A binder for this CPCC family cysteine-rich protein from Actinomycetes faces a mixed surface, where aromatic and aliphatic side chains lie among charged groups and exposed loop backbone. Covering the greasy parts releases water, but any polar group buried along the way needs a new partner.

Target sequence: MPTSDLLPLADAVAVLRDAARTRHLCLGAEGFWLGVDGHRRSLEHILDLSDVSPRNARTNASIALSVIEQWPDDPSRFAVELVLISAAYPCPCCGHRTLGEPPGSYEICAVCFWEDDAVQLRWPTYEGGANRPSLLASQRAYAALGAMEHRFTGLVRAAADTEPLDFGWRPVDLDLDSFEDRGDREADWPDDLTTLYWWRPTFWRSKLPRT

Starting minibinder, 94 residues: MEMEKKLREFFEEDNVSEELQEKLLEFFRDKWKEYIAKYSANSPIEDLYKVVDELIDSIDEIASKYLDAREAAQIAIRSTAIFKRFFIAALASQ

A model of the two together, with the target as the first chain:
Amino acid sequence: MPTSDLLPLADAVAVLRDAARTRHLCLGAEGFWLGVDGHRRSLEHILDLSDVSPRNARTNASIALSVIEQWPDDPSRFAVELVLISAAYPCPCCGHRTLGEPPGSYEICAVCFWEDDAVQLRWPTYEGGANRPSLLASQRAYAALGAMEHRFTGLVRAAADTEPLDFGWRPVDLDLDSFEDRGDREADWPDDLTTLYWWRPTFWRSKLPRT
Amino acid sequence: MEMEKKLREFFEEDNVSEELQEKLLEFFRDKWKEYIAKYSANSPIEDLYKVVDELIDSIDEIASKYLDAREAAQIAIRSTAIFKRFFIAALASQ
């Protein structure tokens, strides 16, 4: 019978060292003593990290490493269970969870080459931001060409299995989605920029259900 | 500075050789000094696009001595995007 999620210490360390690249947020770790009658949780080897923000994935991994590297390194007697969750954010151009930070990171999506400019997310028809075309134009280019702009078709790649579409994702539809005009009477930016994701129930303007 | 820290993290994640990292970091440091003196928050967006294109071309030329064409273009575009993020922030704080 396989013991799922239990790792030798060296393997748990390797997973944590690669957490930023694999877009995982470490929430904690537990140590287990291995015996002939099965395994038992160690009361001396429990790590619970309270910060669950995907923005802190590198910091959480570093904290976890500093703690568990002191744990027993004997694979016949001791194993580690890591608690990991996906830390990726969706790209608003292609919908795949390829970004490591919330909106406004200026990170370039590897799937479609959209650069993460929160102004162009908040105003999907805005041209001349970090991306020369607007988000809406970029979504159309992605659908037609596989990249947000023709010049990047040789540089993009297909989404990896670890980069699924965000749940409920769809392109901007100006007939369905409410976006304010840029300029006069702009609302303040939301504290949580993920509420700019129009396809999610948490969309900041969906609380005002009019078109 | 913070820009160099982020560039080193990117280069490490992309397995860029130490020699190439050093050449690129020296290039970005020199360009930072040049561009921060030349531009301001009031510069038109066309100036920023020109800066970005010049950096991409220069980084691509440097990286092409170490990497194939696709890899060099990836490094040039992505490292320039990191520089641009900090450069825009620095201009805004003047």

Every structure and binding outcome here was computed rather than measured. In the starting model, binder helix 4 lay across the target's strands, helix 3 met a glycine-rich loop, and helix 1 reached target R58. Each mutant carried substitutions in the binder and was compared with the baseline, the best design up to that point.

With I56->F/I77->A, predicted binding weakened sharply. Position 77 in helix 4 still touched target F113, but alanine offers an aromatic ring much less surface. Position 56 in helix 3 had no lasting target contact either way. Binder Y49 and R70 each lost a hydrogen bond and Q74 left target F113, suggesting a wider disturbance from either substitution.

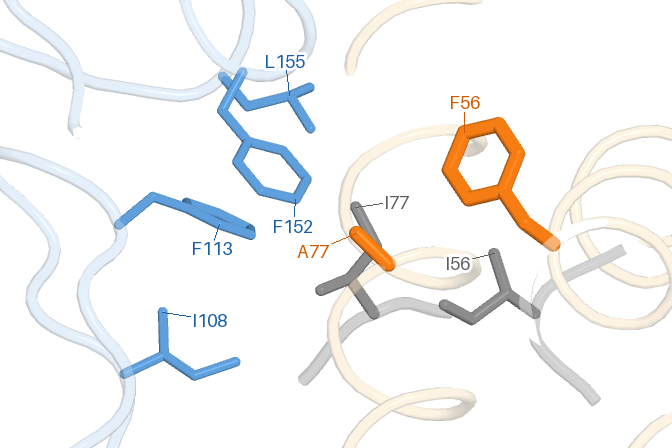
I77->A and I56->F with target I108, F113, F152 and L155; old side chains are gray, new ones orange and target residues blue. Here and below, any dashes link polar atoms that lie close in one sampled model; the discussion ignores those that don't recur across predictions.

When the binder took on E13->M/A73->D, its modelled engagement was impaired. Methionine removed the salt bridge from helix 1 to target R58, while aspartate put a helix 4 charge at the edge of hydrophobic target L155. A new salt bridge from binder K6 to target E101 apparently did not compensate.

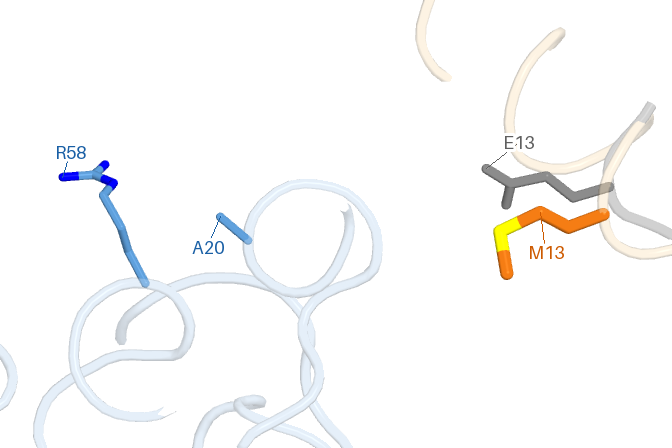
E13->M with target A20 and R58.

E13->S/R70->L sent predicted binding down against the baseline. The bridge to target R58 vanished again. In helix 4, leucine still rested against target L155 but could not replace arginine's hydrogen bonds to the backbone of target G154, L155 and V156. These losses may have outweighed new contacts with target E101 and Y106.

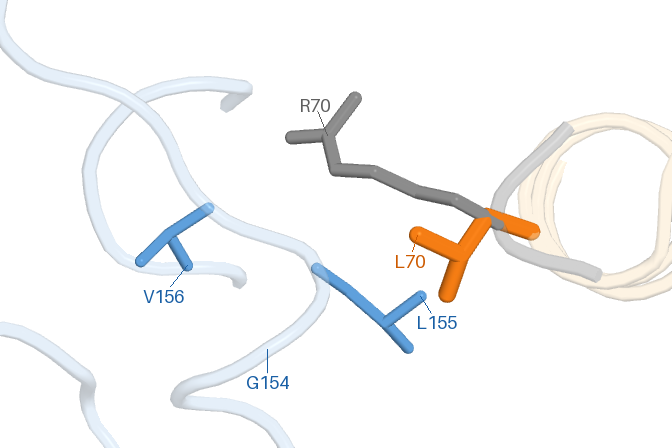
R70->L with target G154, L155 and V156.

For the E9->R/R70->F mutant, computed binding strength shrank greatly, and no reliable bound arrangement emerged. Phenylalanine cannot donate arginine's hydrogen bonds, though the charge reversal at E9, a helix 1 residue without stable target contacts, may also have mattered.

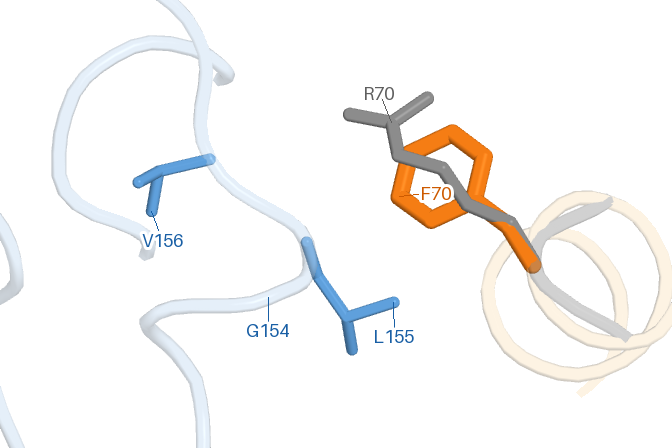
R70->F overlaid on the earlier pose, with target G154, L155 and V156.

The I45->L/I88->M mutant was expected to bind more avidly than the baseline. In helix 3, leucine settled against target G128, which isoleucine had only grazed. Moving the side-chain branch outward may have suited the shallow surface of a glycine. In helix 4, methionine gave up a faint contact with target Y106. Neither substitution was tested alone, and both entered the baseline.

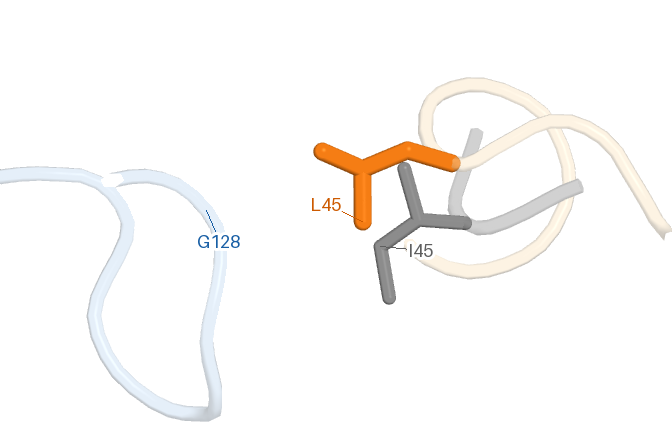
I45->L with target G128.

E12->Q/E13->D appeared to have essentially no effect on predicted binding and was not kept. Both helix 1 glutamates merely brushed the target around R58 in this baseline. Glutamine made no lasting contact and aspartate only skimmed target R21, so little was exchanged.

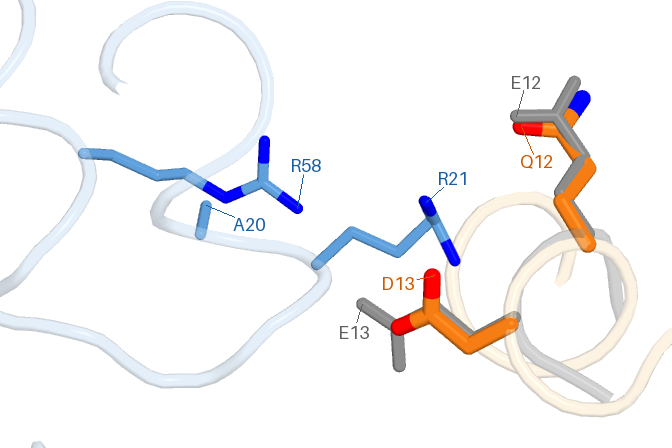
E12->Q/E13->D with target A20, R21 and R58.

With E13->D/Y49->K, predicted binding weakened severely, and the binder could not be placed with confidence. Y49 in helix 3 had lain against target G128 and R132 and hydrogen-bonded to the G129 backbone. Since D13 had just been tolerated, the likelier cause was lysine, which removed the ring and brought positive charge toward an arginine.

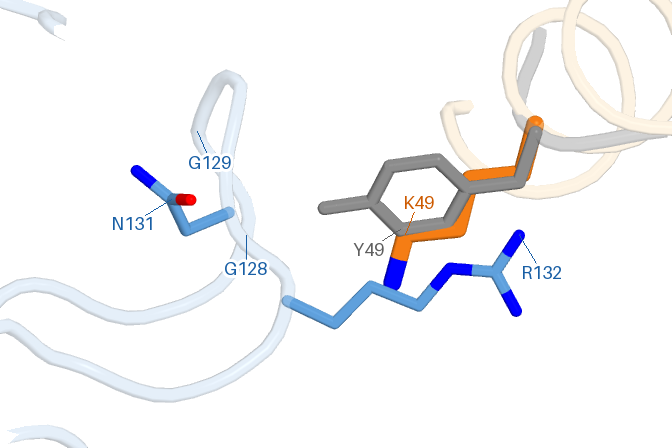
Y49->K overlaid on the earlier pose, with target G128, G129, N131 and R132.

Once the binder took on E13->I/Q74->I, its expected engagement was impaired. In helix 4, Q74 had touched target F113 and hydrogen-bonded to the L155 backbone, whereas isoleucine simply leaned on L155. Binder I13, A73 and I77 gained packing against target R21, L155 and F152, respectively, perhaps too little to repay those losses.

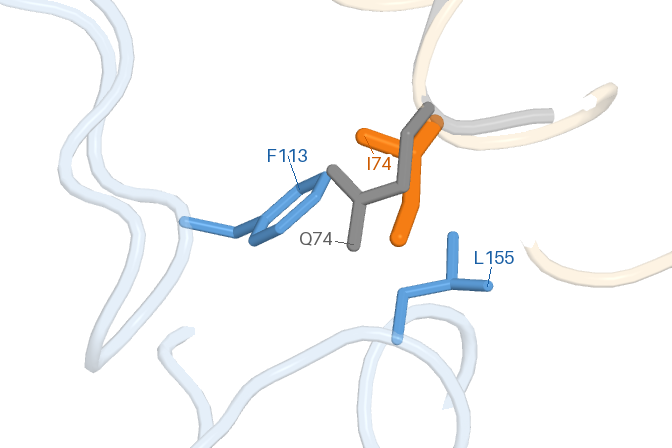
Q74->I with target F113 and L155.

Y49->H/Q74->Y drove computed binding far below the baseline, leaving no trustworthy pose. Both original residues had hydrogen-bonded to target backbone. Histidine may have been too short to reach and tyrosine too bulky to fit, but their effects could not be separated.

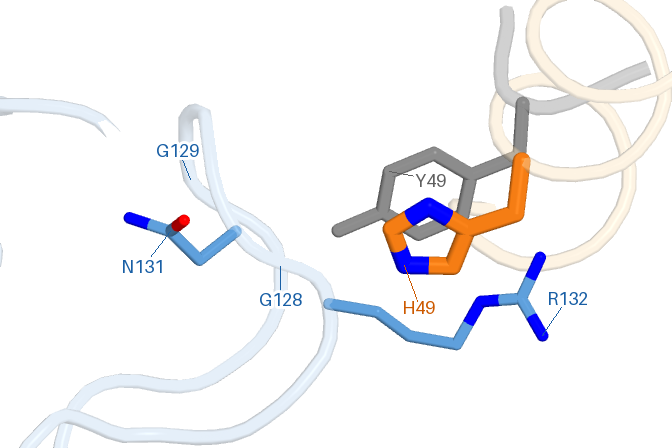
Y49->H with target G128, G129, N131 and R132.

For the A73->L/K84->R mutant, predicted binding strength grew. Leucine packed against target L155, which alanine had scarcely reached. Arginine kept lysine's salt bridge to target E115 and added contact with target A130, plausibly through its broader, flat tip. Binder Q74, I77 and R78 also gained packing on target L155, F152 and F113, respectively. Both helix 4 substitutions were carried forward.

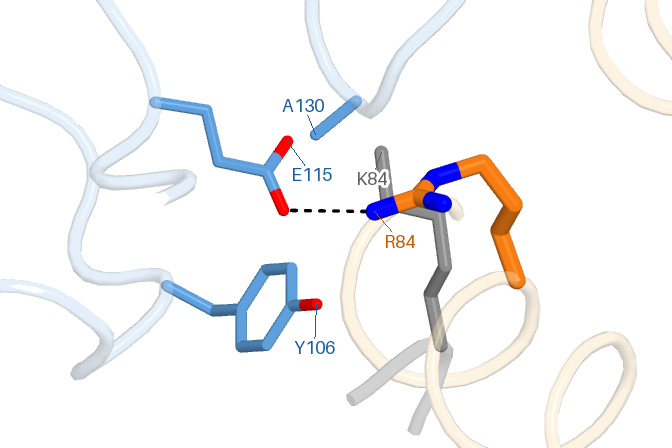
K84->R with target Y106, E115 and A130.

The Y49->W/L73->Y mutant was expected to bind about as well as the baseline, which stayed unchanged. Tryptophan preserved packing against target G128 and R132 without tyrosine's backbone hydrogen bonds, and Y73 still covered target L155. Binder Q74 lost its hydrogen bond and its contact with target F113. The larger rings may have offset these losses.

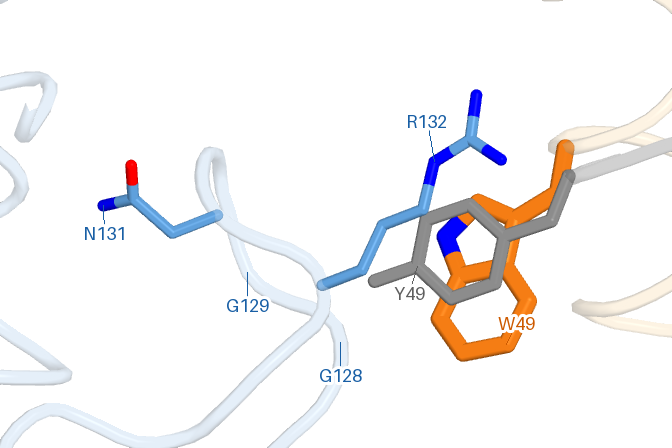
Y49->W with target G128, G129, N131 and R132.

L45->S/R84->F appeared to impair modelled binding badly, and no dependable complex formed. Serine offered little to replace leucine's packing on target G128, and phenylalanine could not pair with the charge of target E115. Either loss could have been responsible.

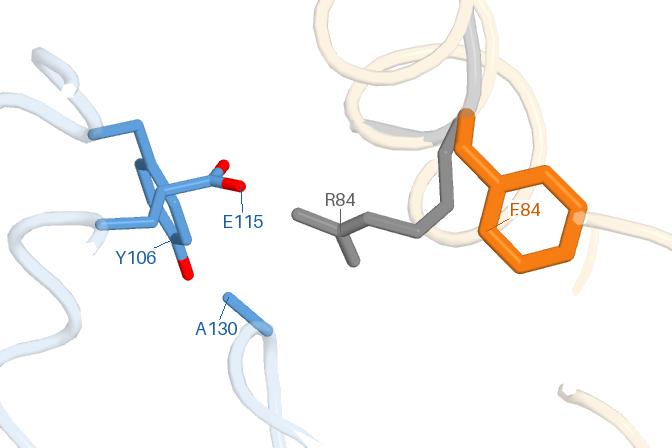
R84->F overlaid on the earlier pose, with target Y106, E115 and A130.

With Y49->Q/R78->V, predicted binding fell steeply and the binder's placement became uncertain. Glutamine removed the ring that had covered the target's glycine-rich loop. In helix 4, valine was probably too short to span target I108 and F113 as arginine's long side chain had.

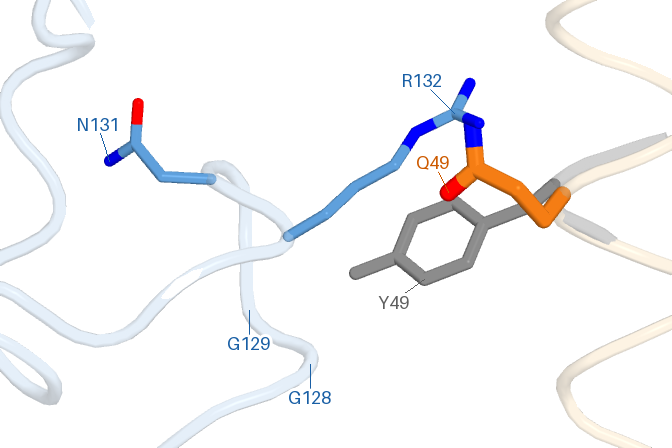
Y49->Q overlaid on the earlier pose, with target G128, G129, N131 and R132.

When the binder took on K6->R/D53->N, its computed engagement was enhanced. In helix 3, neutral asparagine traded a salt bridge with target R132 for a hydrogen bond to the target G129 backbone, and the pose shifted. Binder L45 moved from target G128 to V119, while binder E46 gained a hydrogen bond to target Y126 and a salt bridge to target R182. Binder Y49 exchanged its backbone hydrogen bonds for one to target D117. Position 6 in helix 1 made no persistent contact before or after, so N53 seemed the likelier cause, although it was not isolated. Both substitutions joined the baseline.

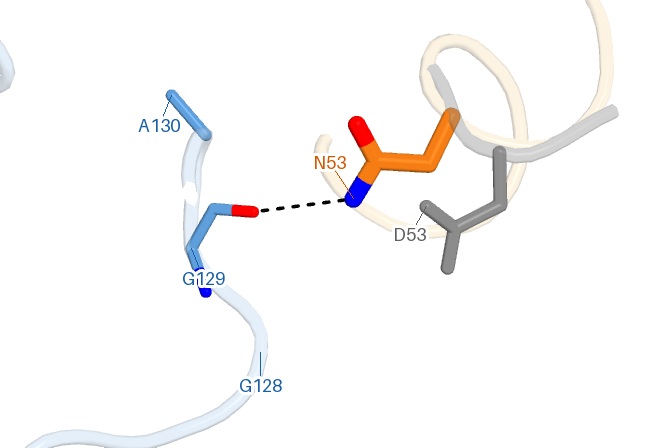
D53->N with target G128, G129 and A130, the earlier binder overlaid on the mutant's pose.

L45->I/R84->W took predicted binding far below the baseline. Isoleucine left target V119 and only grazed target Y126 and R182. Tryptophan retained contact with target Y106 but lost A130 and the E115 salt bridge. The binder shifted, and its E46 and N53 lost their hydrogen bonds.

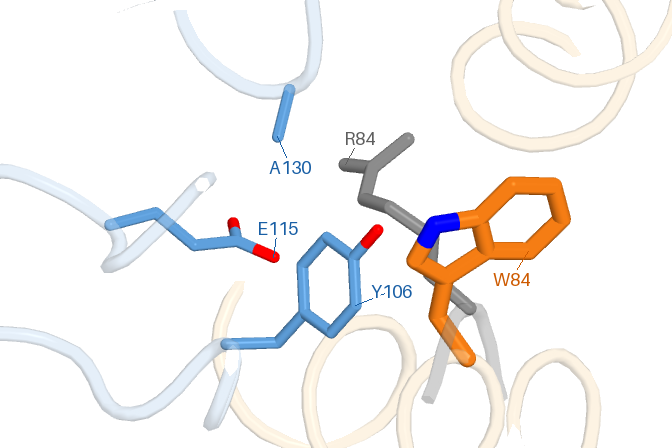
R84->W with target Y106, E115 and A130.

For the R70->M/R84->Y mutant, expected binding strength shrank drastically, with no credible pose to inspect. By then R70 only rested against target L155, a role methionine could plausibly fill, so suspicion fell mainly on the loss of positive charge facing target E115.

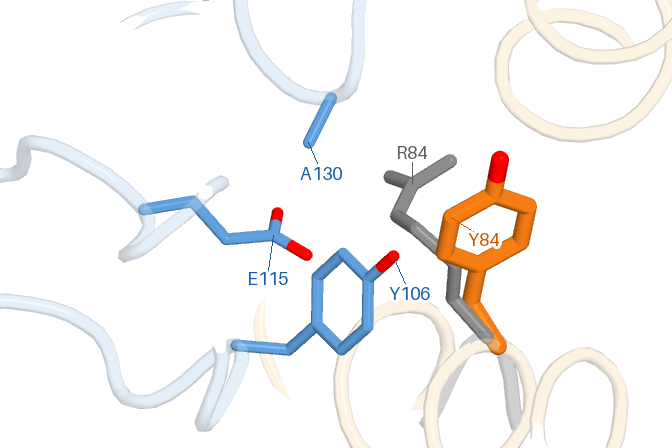
R84->Y overlaid on the earlier pose, with target Y106, E115 and A130.

The L45->N/R78->E mutant was predicted to bind far less avidly than the baseline, and its docking was unresolved. L45 had covered target V119, and R78 had covered target I108 and F113. A polar amide and a shorter, acidic side chain were probably poor partners for those hydrophobic surfaces.

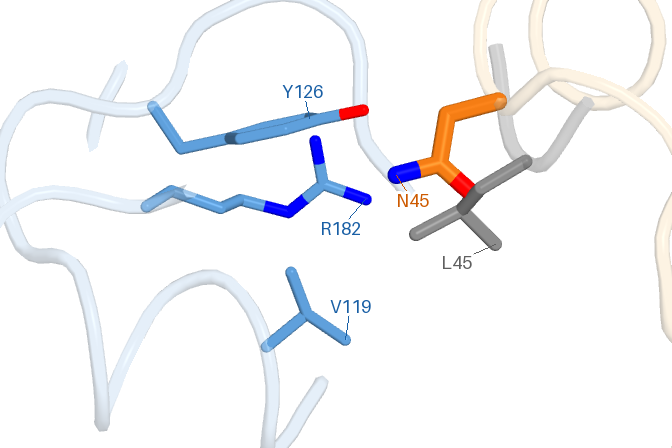
L45->N overlaid on the earlier pose, with target V119, Y126 and R182.

Y49->F/R84->F appeared to impair computed binding greatly and gave no convincing complex. The substitutions removed the hydroxyl that could bond to target D117 and the charge paired with target E115, which would presumably leave both carboxylates without their binder partners.

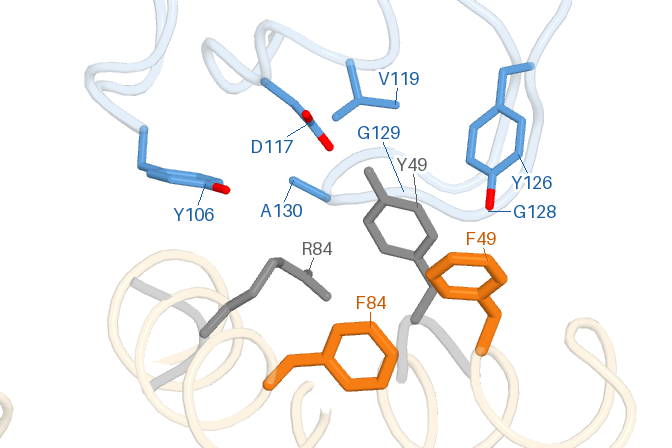
Y49->F/R84->F with target Y106, D117, V119, Y126, G128, G129 and A130.

The best design overall carried K6->R/I45->L/D53->N/A73->L/K84->R/I88->M. It was predicted to bind far better than the starting minibinder, through a confidently modelled interface.

Final sequence: MEMEKRLREFFEEDNVSEELQEKLLEFFRDKWKEYIAKYSANSPLEDLYKVVNELIDSIDEIASKYLDAREALQIAIRSTAIFRRFFMAALASQ

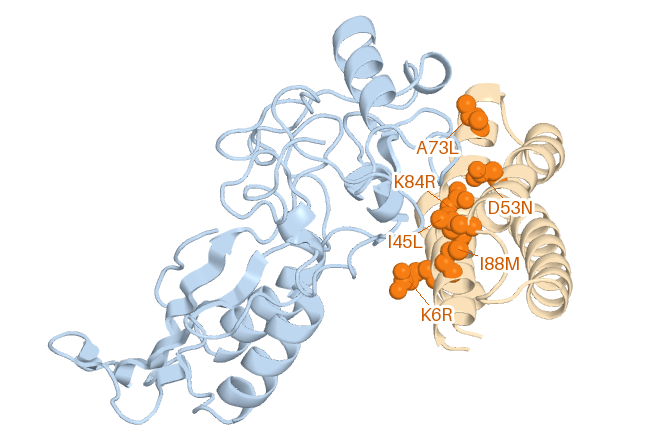
The final complex, with the target pale blue, the binder pale orange and the substituted side chains as orange spheres.

Taken together, the predictions favored an interface carried by binder helices 3 and 4. On helix 4, they favored substantial nonpolar surface at 73 and 77 against target F113, F152 and L155, and a long side chain at 78 across target I108 and F113. Binder R70 and Q74 flanked target L155, A81 sat against target I108, and M88 ultimately reached target Y106. Arginines at 84 and 85 paired with target E115 and E101, although position 85 was never varied.

On helix 3, the predictions favored leucine at 45, an aromatic ring at 49 and a neutral amide at 53, supported by the polar contacts of E46. Tyrosine served at 49 in both poses, while tryptophan was tested and tolerated only in the earlier one. Because substitutions came in pairs, individual blame remained an inference, but the predictions argued against aromatic residues in place of the charge at 84, shorter side chains at 77 or 78, polar residues at 45, and trading R70 or Q74 for hydrophobic bulk.